# Swapping side chains in a nanobody against an Aspergillus ABM domain protein

The target is an ABM domain-containing protein from Aspergillus: MSSGEFYNIVKLVPKPGKFNEVVEAFKTLSKYVEANEPKTQIYYAVQPYNTEELVIVEKYTDTENLKAHASTPEFKAFSKAIGPCLAQPPQMQRGGFVAGFAGRSKL

The starting nanobody, numbered sequentially rather than by an antibody scheme: QVQLVESGGGLVQPGGSLRLSCAASGFTEDELFTNVMGWFRQAPGQGLEAVAAISIFFGLTYYADSVKGRFTISRDNSKNTLYLQMNSLRAEDTAVYYCAAGSSKNFLTGSGVDYWGQGTLVTVSS

The two are predicted to dock like this:
């Protein structure tokens, strides 16, 4: 809780017929983040089964990391692209690590 | 404490315009990333209706079908002030307008709203 690291969980709910367009926008942004934002530790999306919803899991090193990410032309392009596609505002939660693992450790 | 204070309501003729303002204070930095702000209205004898909303972090806007093309929601981050520009007003727009803020989940239904303003009356009448 005192490490400065935090998670965002973002749920996007596209309009009917717009899910794939939102997915493609996210693919473009996530490639940029992976290549250019090494402080961002987790950045992926999943589709819960039997939904047309996208759930994004993000982990940042601190709020400066998030602010830098949010200021990029690539994030702004993503936001502009998905805006007409969404049925409701992005659902966002922010939290700290509690327990568990991501991926199998080599040790 | 989060406080929301509306202003700009009043009497206007059909076809006229009004601009509502909502001065906001007391958001934590985390709330600025996670919250939605918006406007709800309640006409006499009617239930509460979401009018427009804006995602603070994404800057994305949402409108009720009844106001699309006539109303514009915006936010001035430097002043923490939310606006609703209402053009081409109709008698049916007569209501008390409330500024609201809260979590994005179920915000548009009203159940996700954590903070309400006191309301400002808009009357559209000839």
């Amino acid at each position: 809780m005192s490490s400065g690291e935090f998670y965002n969980i973002v749920k996007l709910v596209p309009k009917p017929g717009k899910f794939n367009e939102v997915v493609e926008a996210f693919k473009t942004l996530s490639k940029y983040v992976e290549a250019n934002e090494p402080k961002t530790q987790i950045y992926y999306a999943v589709q819960p089964y039997n939904t047309e919803e996208l759930v994004i899991v993000e982990k940042y090193t601190d709020t400066e990391n998030l602010k830098a990410h949010a200021s990029t032309p690539e994030f702004k392009a993503f936001s502009k692209a998905i805006g007409p596609c969404l049925a409701q505002p992005p659902q966002m939660q922010r939290g700290g690590f509690v327990a568990g693992f991501a991926g199998r450790s080599k040790l | 404490q989060v406080q929301l204070v509306e202003s700009g309501g009043g009497l206007v003729q059909p076809g006229g315009s009004l601009r509502l303002s909502c001065a906001a204070s007391g958001f934590t930095e985390d709330e600025l990333f996670t919250n939605v702000m918006g406007w709800f209205r309640q006409a006499p004898g009617q239930g509460l209706e979401a009018v427009a909303a804006i995602s603070i972090f994404f800057g994305l806007t949402y409108y009720a079908d009844s106001v699309k093309g006539r109303f514009t929601i915006s936010r001035d981050n430097s002043k923490n002030t939310l606006y609703l520009q209402m053009n081409s007003l109709r008698a049916e727009d007569t209501a008390v307008y409330y500024c609201a803020a809260g979590s994005s989940k179920n915000f548009l239904t009203g159940s996700g709203v954590d903070y309400w303003g006191q309301g400002t009356l808009v009357t559209v009448s000839s």

All structures here, and every verdict on whether a swap strengthens, weakens or maintains binding, are computed rather than measured.

## Phe58 to Trp and Ser103 to Arg

The binder's Phe58, in CDR2, rests against target Val10, Phe75, Pro90 and Met92, while Ser103 in CDR3 has no lasting contact. What happens when they become Trp and Arg?

Predicted binding is stronger, and this candidate becomes the template for further swaps. Trp58 keeps those neighbors, reaches target Phe78 and forms a backbone hydrogen bond with Ser79. Arg103 finds no steady partner. The larger ring may fill the hydrophobic patch better, though neither swap is tested alone.

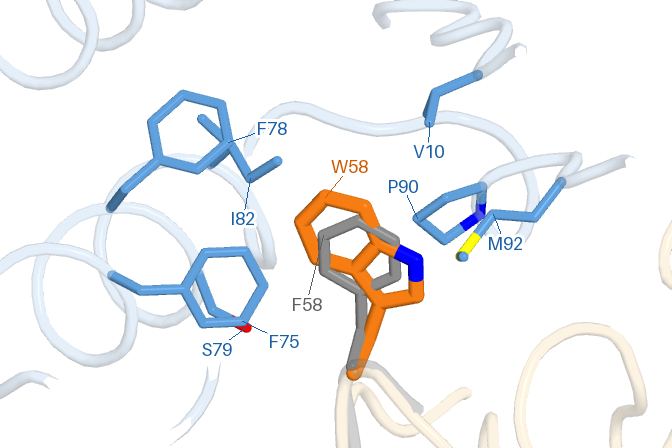
Phe58 to Trp near target Phe75, Phe78 and Met92, with the old side chain gray, the new one orange and target residues blue. These views use one predicted model apiece and draw its polar contacts as dashes; only those that persist from model to model count as bonds in the text.

## Lys105 to Phe

Lys105 in CDR3 only grazes target Gln91. Does an aromatic ring in its place make a difference?

The swap is predicted to stabilize the complex and joins the template. Phe105 merely brushes target Gln88 and Gln91, which explains little. The benefit may be indirect, since binder Arg103 now pairs its backbone with that of target Met92, and binder Asp30 gains a salt bridge to Arg94.

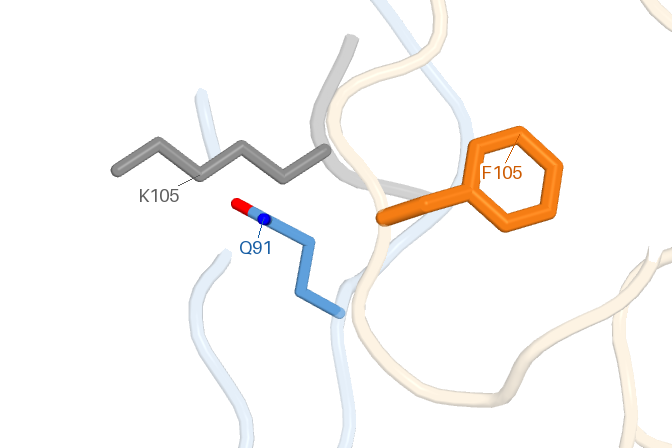
Lys105 to Phe beside target Gln91.

## Phe57 to Ser and Tyr62 to Asn

In CDR2, Phe57 lies against target Leu66, Ala70, Phe75 and Met92. Binder Tyr62 contacts Leu86, Gln88 and Pro89 and hydrogen-bonds to the Gly83 backbone. How do smaller polar residues fare here?

Predicted binding is far weaker, so the template stays. Ser57 and Asn62 make only glancing contacts. Lost hydrophobic burial is the likely cause, but each swap's share is unknown.

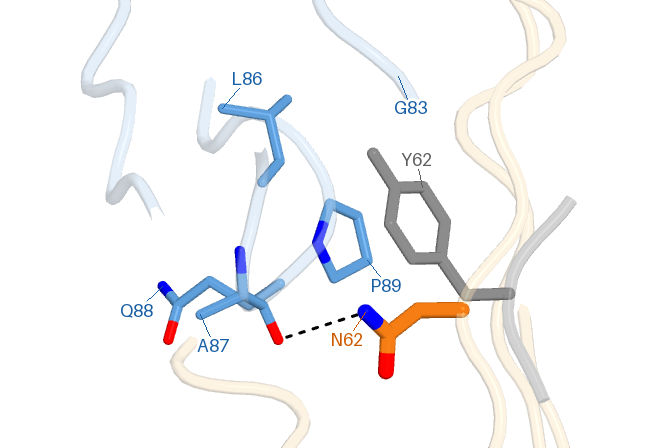
Tyr62 to Asn with target Gly83 and Leu86 through Pro89.

## Asp30 to Ser and Leu60 to Lys

Asp30 in CDR1 forms a salt bridge with target Arg94, and Leu60 in CDR2 sits against target Gly83. What follows from removing one charge and adding another?

The pair is predicted to destabilize the complex severely and is dropped. The binder cannot be placed reliably, so its new contacts are unknown. Losing the salt bridge, burying a lysine's charge, or both could be responsible.

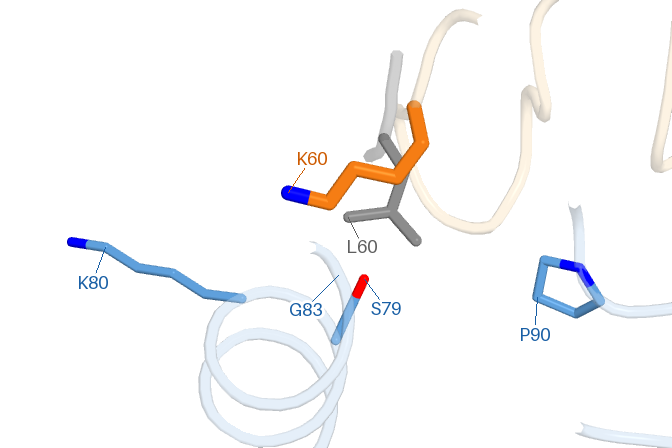
Leu60 to Lys with target Ser79, Lys80, Gly83 and Pro90.

## Leu108 to Gln

Leu108 in CDR3 lightly touches target Ala87 and Gln88. How does an amide suit this loop?

Predicted binding is weaker, and leucine stays. Gln108 hydrogen-bonds to the target's Ala87 backbone, but backbone bonds from binder Ser104 to Gln91 and binder Phe107 to Gln88 disappear. The new bond apparently does not repay those losses.

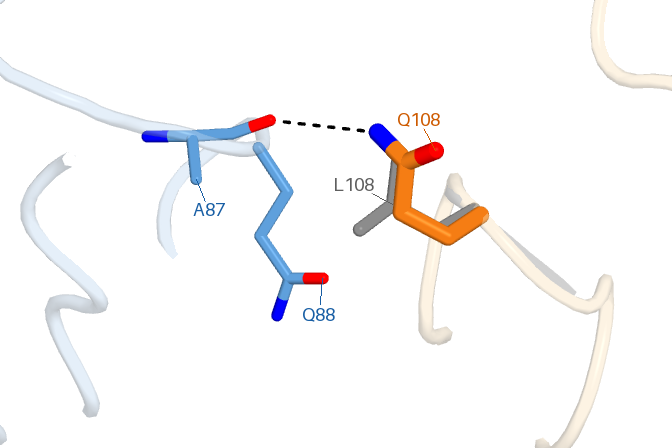
Leu108 to Gln beside target Ala87 and Gln88.

## Thr34 to Ile and Arg103 to His

Thr34 in CDR1 skims target Leu66, Met92 and Arg94. Binder Arg103 pairs backbones with Met92 but lies near the like charge of Arg94. What do isoleucine and histidine bring?

They give much weaker predicted binding and are not kept. Ile34 has no steady contact, while His103 hydrogen-bonds to the Met92 backbone in place of the earlier pairing. Binder Ser104 also loses its bond to Gln91. Disturbing CDR3 may outweigh any relief of repulsion, though Ile34 could contribute too.

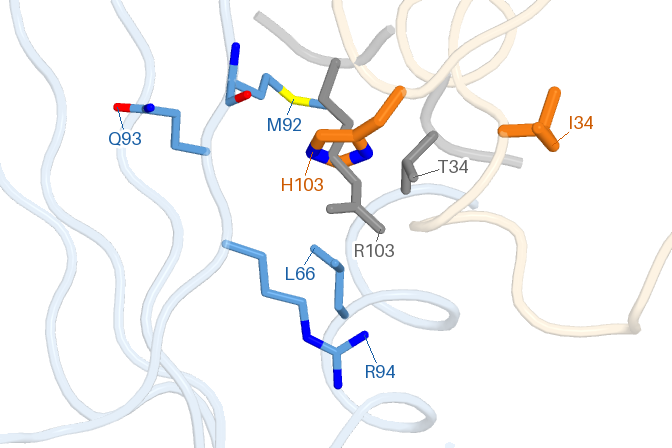
Thr34 to Ile and Arg103 to His with target Leu66, Met92, Gln93 and Arg94.

## Val36 to Leu

Val36 in CDR1 leans on target Pro89. What does one more carbon do?

It is predicted to stabilize the complex, and Leu36 enters the template. The Pro89 contact remains, while binder Ser104 gains a backbone pairing with target Met92 and binder Leu108 settles against Gln88. The longer side chain may help seat CDR3.

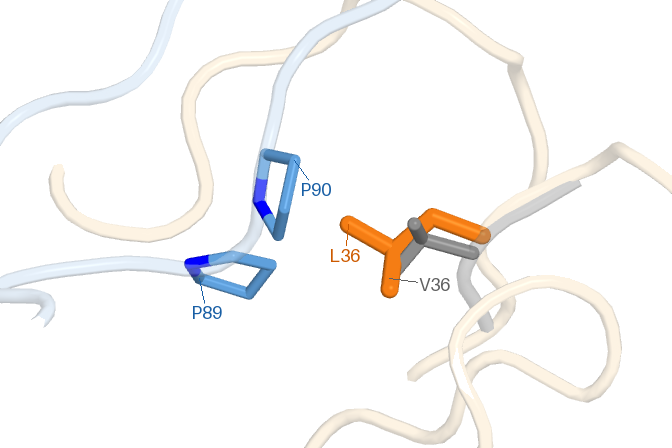
Val36 to Leu beside target Pro89 and Pro90.

## Asp30 to Trp and Phe57 to Met

Binder Asp30 now touches target Thr63 as well as bridging to Arg94, and binder Phe57 still covers Leu66, Ala70, Phe75 and Met92. How do tryptophan and methionine compare?

Predicted binding is about the same, so the template stands. Trp30 trades the salt bridge for contact with target Thr63, Leu66 and Lys67, and binder Thr34 picks up a hydrogen bond to Arg94. Met57 retains the ring's partners except Phe75. Gains and losses plausibly cancel.

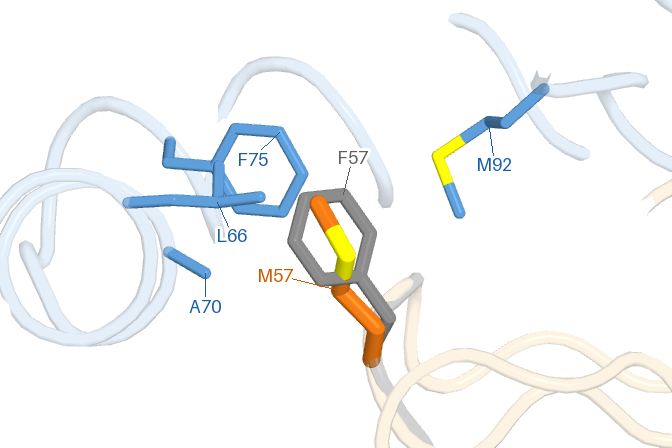
Phe57 to Met among target Leu66, Ala70, Phe75 and Met92.

## Thr61 to Ile and Phe107 to Trp

Thr61 in CDR2 has no stable target contact, and Phe107 in CDR3 rests on target Pro89. Does added bulk matter at these sites?

The candidate leaves predicted binding essentially unchanged and is set aside. Ile61 still has no partner. Trp107 adds target Gln88 just as binder Leu108 loses it, so one contact may simply replace another.

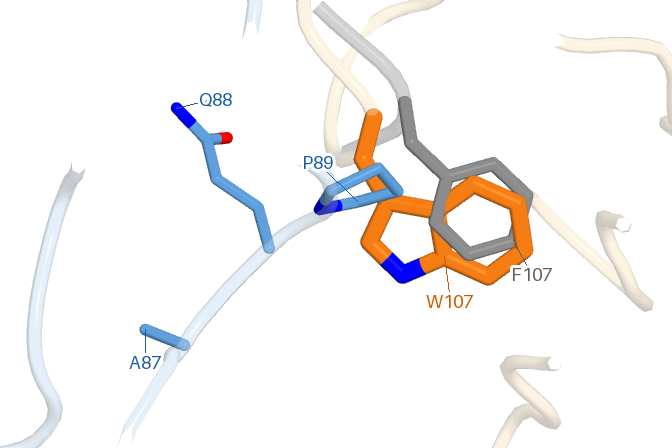
Phe107 to Trp with target Ala87, Gln88 and Pro89.

## Phe105 to Leu

Binder Phe105 makes only faint contact with target Gln91. What if it stays hydrophobic but gives up its ring?

Predicted binding becomes far weaker, and phenylalanine is retained. Leu105 fits more closely against Gln91, yet binder Arg103 loses both its backbone pairing and its packing with target Met92. That pairing appeared when Phe replaced Lys, suggesting that the ring supports a loop shape that neither alternative does.

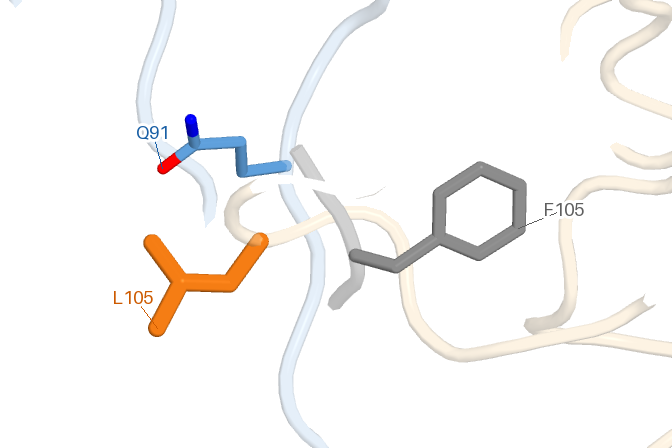
Phe105 to Leu beside target Gln91.

## Thr34 to Ser and Ser104 to Glu

Binder Thr34 brushes target Leu66, Met92 and Arg94, while binder Ser104 makes backbone hydrogen bonds with Gln91 and Met92. What comes of trimming the first and making the second longer and charged?

Together they are predicted to destabilize the complex greatly, and both are discarded. Ser34 hydrogen-bonds to target Arg94 and Glu104 to Gln93, but the backbone bonds of binder positions 103 and 104 are gone. Side-chain bonds seem a poor substitute for that pairing.

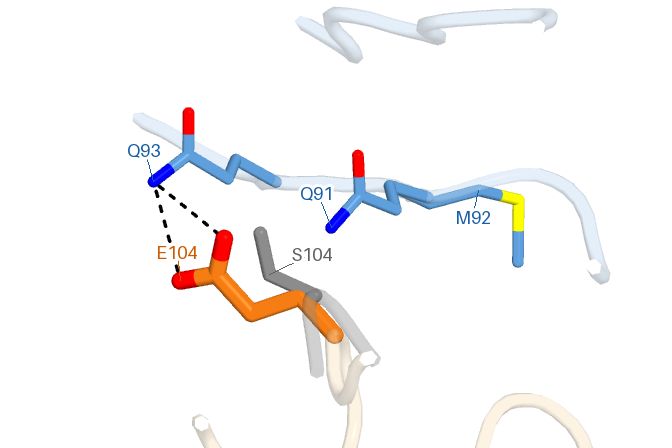
Ser104 to Glu along target Gln91, Met92 and Gln93.

## Glu29 to Trp

Glu29 in CDR1 forms a salt bridge with target Lys67. How does a broad ring serve instead?

Predicted binding is weaker, so glutamate remains. Trp29 lies against Lys67 but cannot balance its charge, which probably accounts for the difference.

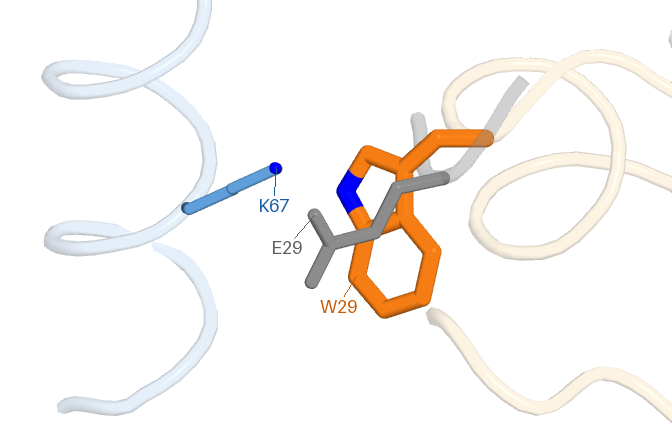
Glu29 to Trp beside target Lys67.

## Phe57 to Ser and Tyr62 to Met

Binder Phe57 covers target Leu66, Ala70, Phe75 and Met92, and binder Tyr62 meets Gln88 and Pro89. What happens when serine at 57 comes with methionine at 62?

This candidate has much weaker predicted binding and is rejected. Met62 runs along the target loop from Leu86 to Pro89, but Ser57 scarcely reaches Ala70, Phe75 and Met92. The vacated space at 57 is the likelier cause, although serine is not tested alone.

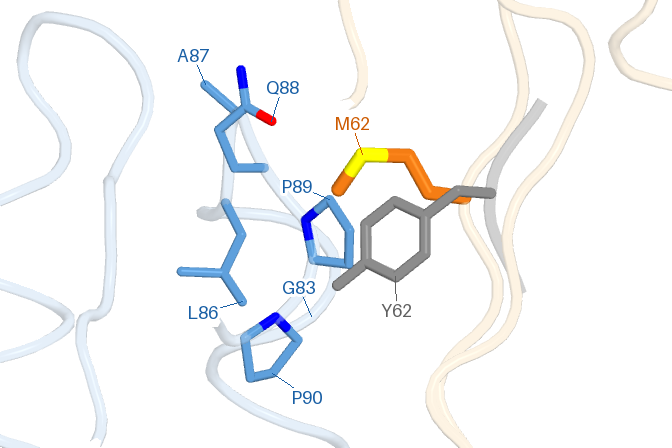
Tyr62 to Met with target Gly83 and Leu86 through Pro90.

## Trp58 to Asp

Binder Trp58 nestles among target Val10, Phe75, Phe78, Pro90 and Met92, with a backbone bond to Ser79. What does a small acid do here?

It is predicted to destabilize the complex sharply, and the template is unchanged. No dependable bound arrangement emerges. Aspartate would presumably leave a gap and strand a charge among nonpolar groups that cannot replace its surrounding water.

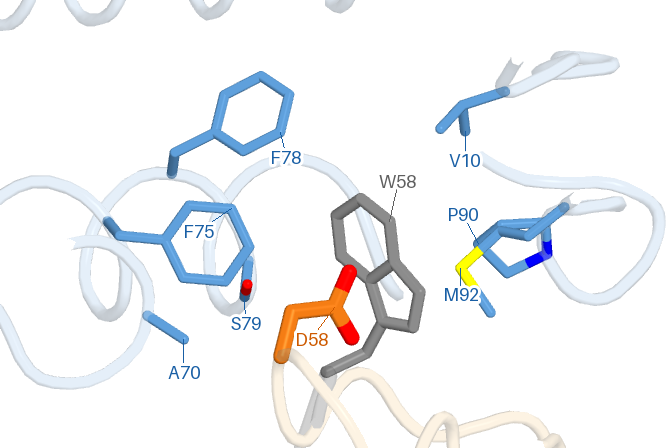
Trp58 to Asp amid target Val10, Phe75, Phe78, Pro90 and Met92.

## Phe57 to Asp and Arg103 to Tyr

Binder Phe57 contacts target Leu66, Ala70, Phe75 and Met92. Binder Arg103, near Arg94, both touches Met92 and pairs with its backbone. How are aspartate and tyrosine received?

Predicted binding is far weaker, so neither is adopted. Asp57 only grazes Leu66 and Phe75, and Tyr103 hardly meets Met92. The salt bridge from binder Asp30 also breaks. Lost hydrophobic cover and lost backbone pairing may both contribute.

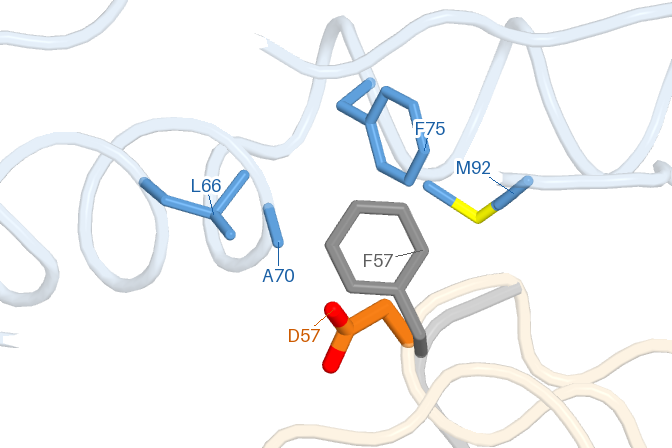
Phe57 to Asp among target Leu66, Ala70, Phe75 and Met92.

## Trp58 to Tyr

Binder Trp58 spans target Val10, Phe75, Phe78, Pro90 and Met92. What changes with a different aromatic residue?

Predicted binding holds roughly level, and tryptophan stays. Tyr58 contacts target Phe75, Ser79 and Pro90. Binder Tyr62 gains a hydrogen bond to the Gly83 backbone, while binder Ser104 loses its backbone bonds. A smaller ring appears adequate, perhaps helped by that new bond.

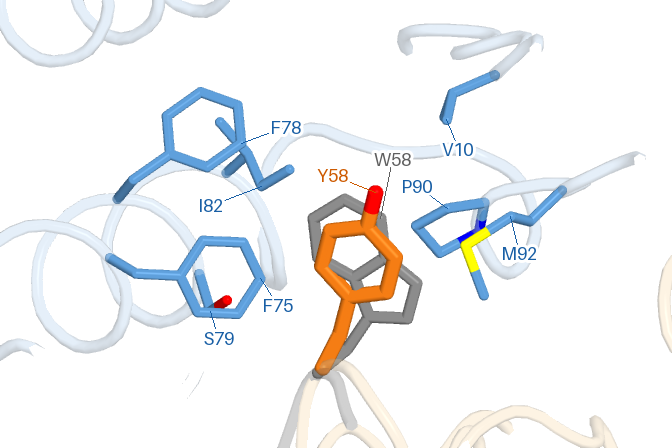
Trp58 to Tyr near target Phe75, Ser79 and Pro90.

## Leu60 to Tyr

Binder Leu60 rests against target Gly83 in a helix. What is the effect of a larger residue bearing a hydroxyl?

The swap is predicted to destabilize the complex and is left out. Tyr60 hydrogen-bonds to target Ser79 and Gly83 and reaches Pro90. However, binder Ser104 loses its bonds to Gln91 and Met92, and binder Tyr62 leaves Gln88. The bulkier ring may shift the binder, costing more elsewhere than it gains locally.

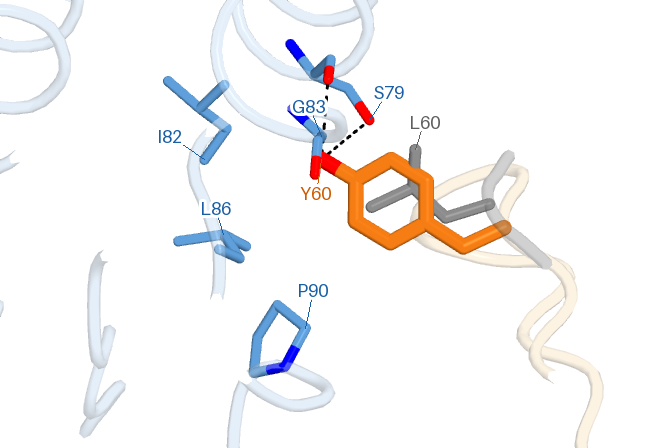
Leu60 to Tyr with target Ser79, Gly83 and Pro90.

## The resulting design

The best design carries Val36 to Leu, Phe58 to Trp, Ser103 to Arg and Lys105 to Phe. Its predicted binding is far stronger than the starting nanobody's, and its interface is modelled with confidence.

Its sequence: QVQLVESGGGLVQPGGSLRLSCAASGFTEDELFTNLMGWFRQAPGQGLEAVAAISIFWGLTYYADSVKGRFTISRDNSKNTLYLQMNSLRAEDTAVYYCAAGRSFNFLTGSGVDYWGQGTLVTVSS

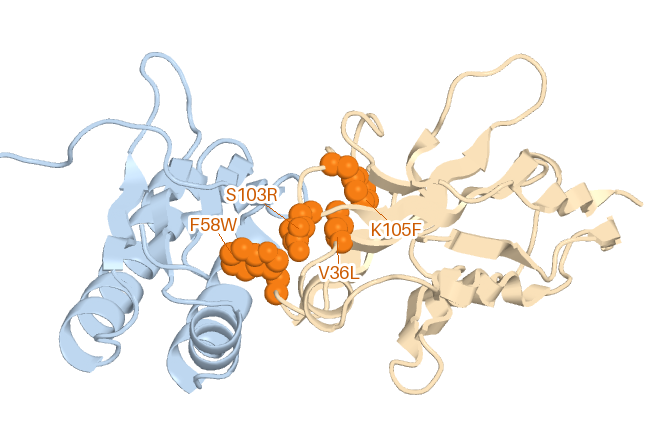
The final complex, with the target pale blue, the binder pale orange and side chains that differ from the start as orange spheres.

## What this target wants from a binder

The predictions favor large hydrophobic side chains at binder positions 57 and 58, covering the patch around target Phe75 and Met92. Phe suits 57, with Met tolerated in one paired swap, and Trp or Tyr suits 58.

They also favor backbone hydrogen bonds from binder Arg103 and Ser104 to the target strand at Gln91 and Met92, apparently supported by the binder's Phe105 and Leu36. Around this core, binder Tyr62, Phe107 and Leu108 cover the target loop at Gln88 and Pro89, and leucine fares best of the residues tried at 60. Acids at binder positions 29 and 30 meet target Lys67 and Arg94, though the one at 30 appears replaceable.

The predictions disfavor small polar or charged residues on the hydrophobic patch, and removal of the ring at 105. They also warn against new side-chain contacts that come at the expense of CDR3's backbone bonds, a trade that usually accompanies weaker predicted binding.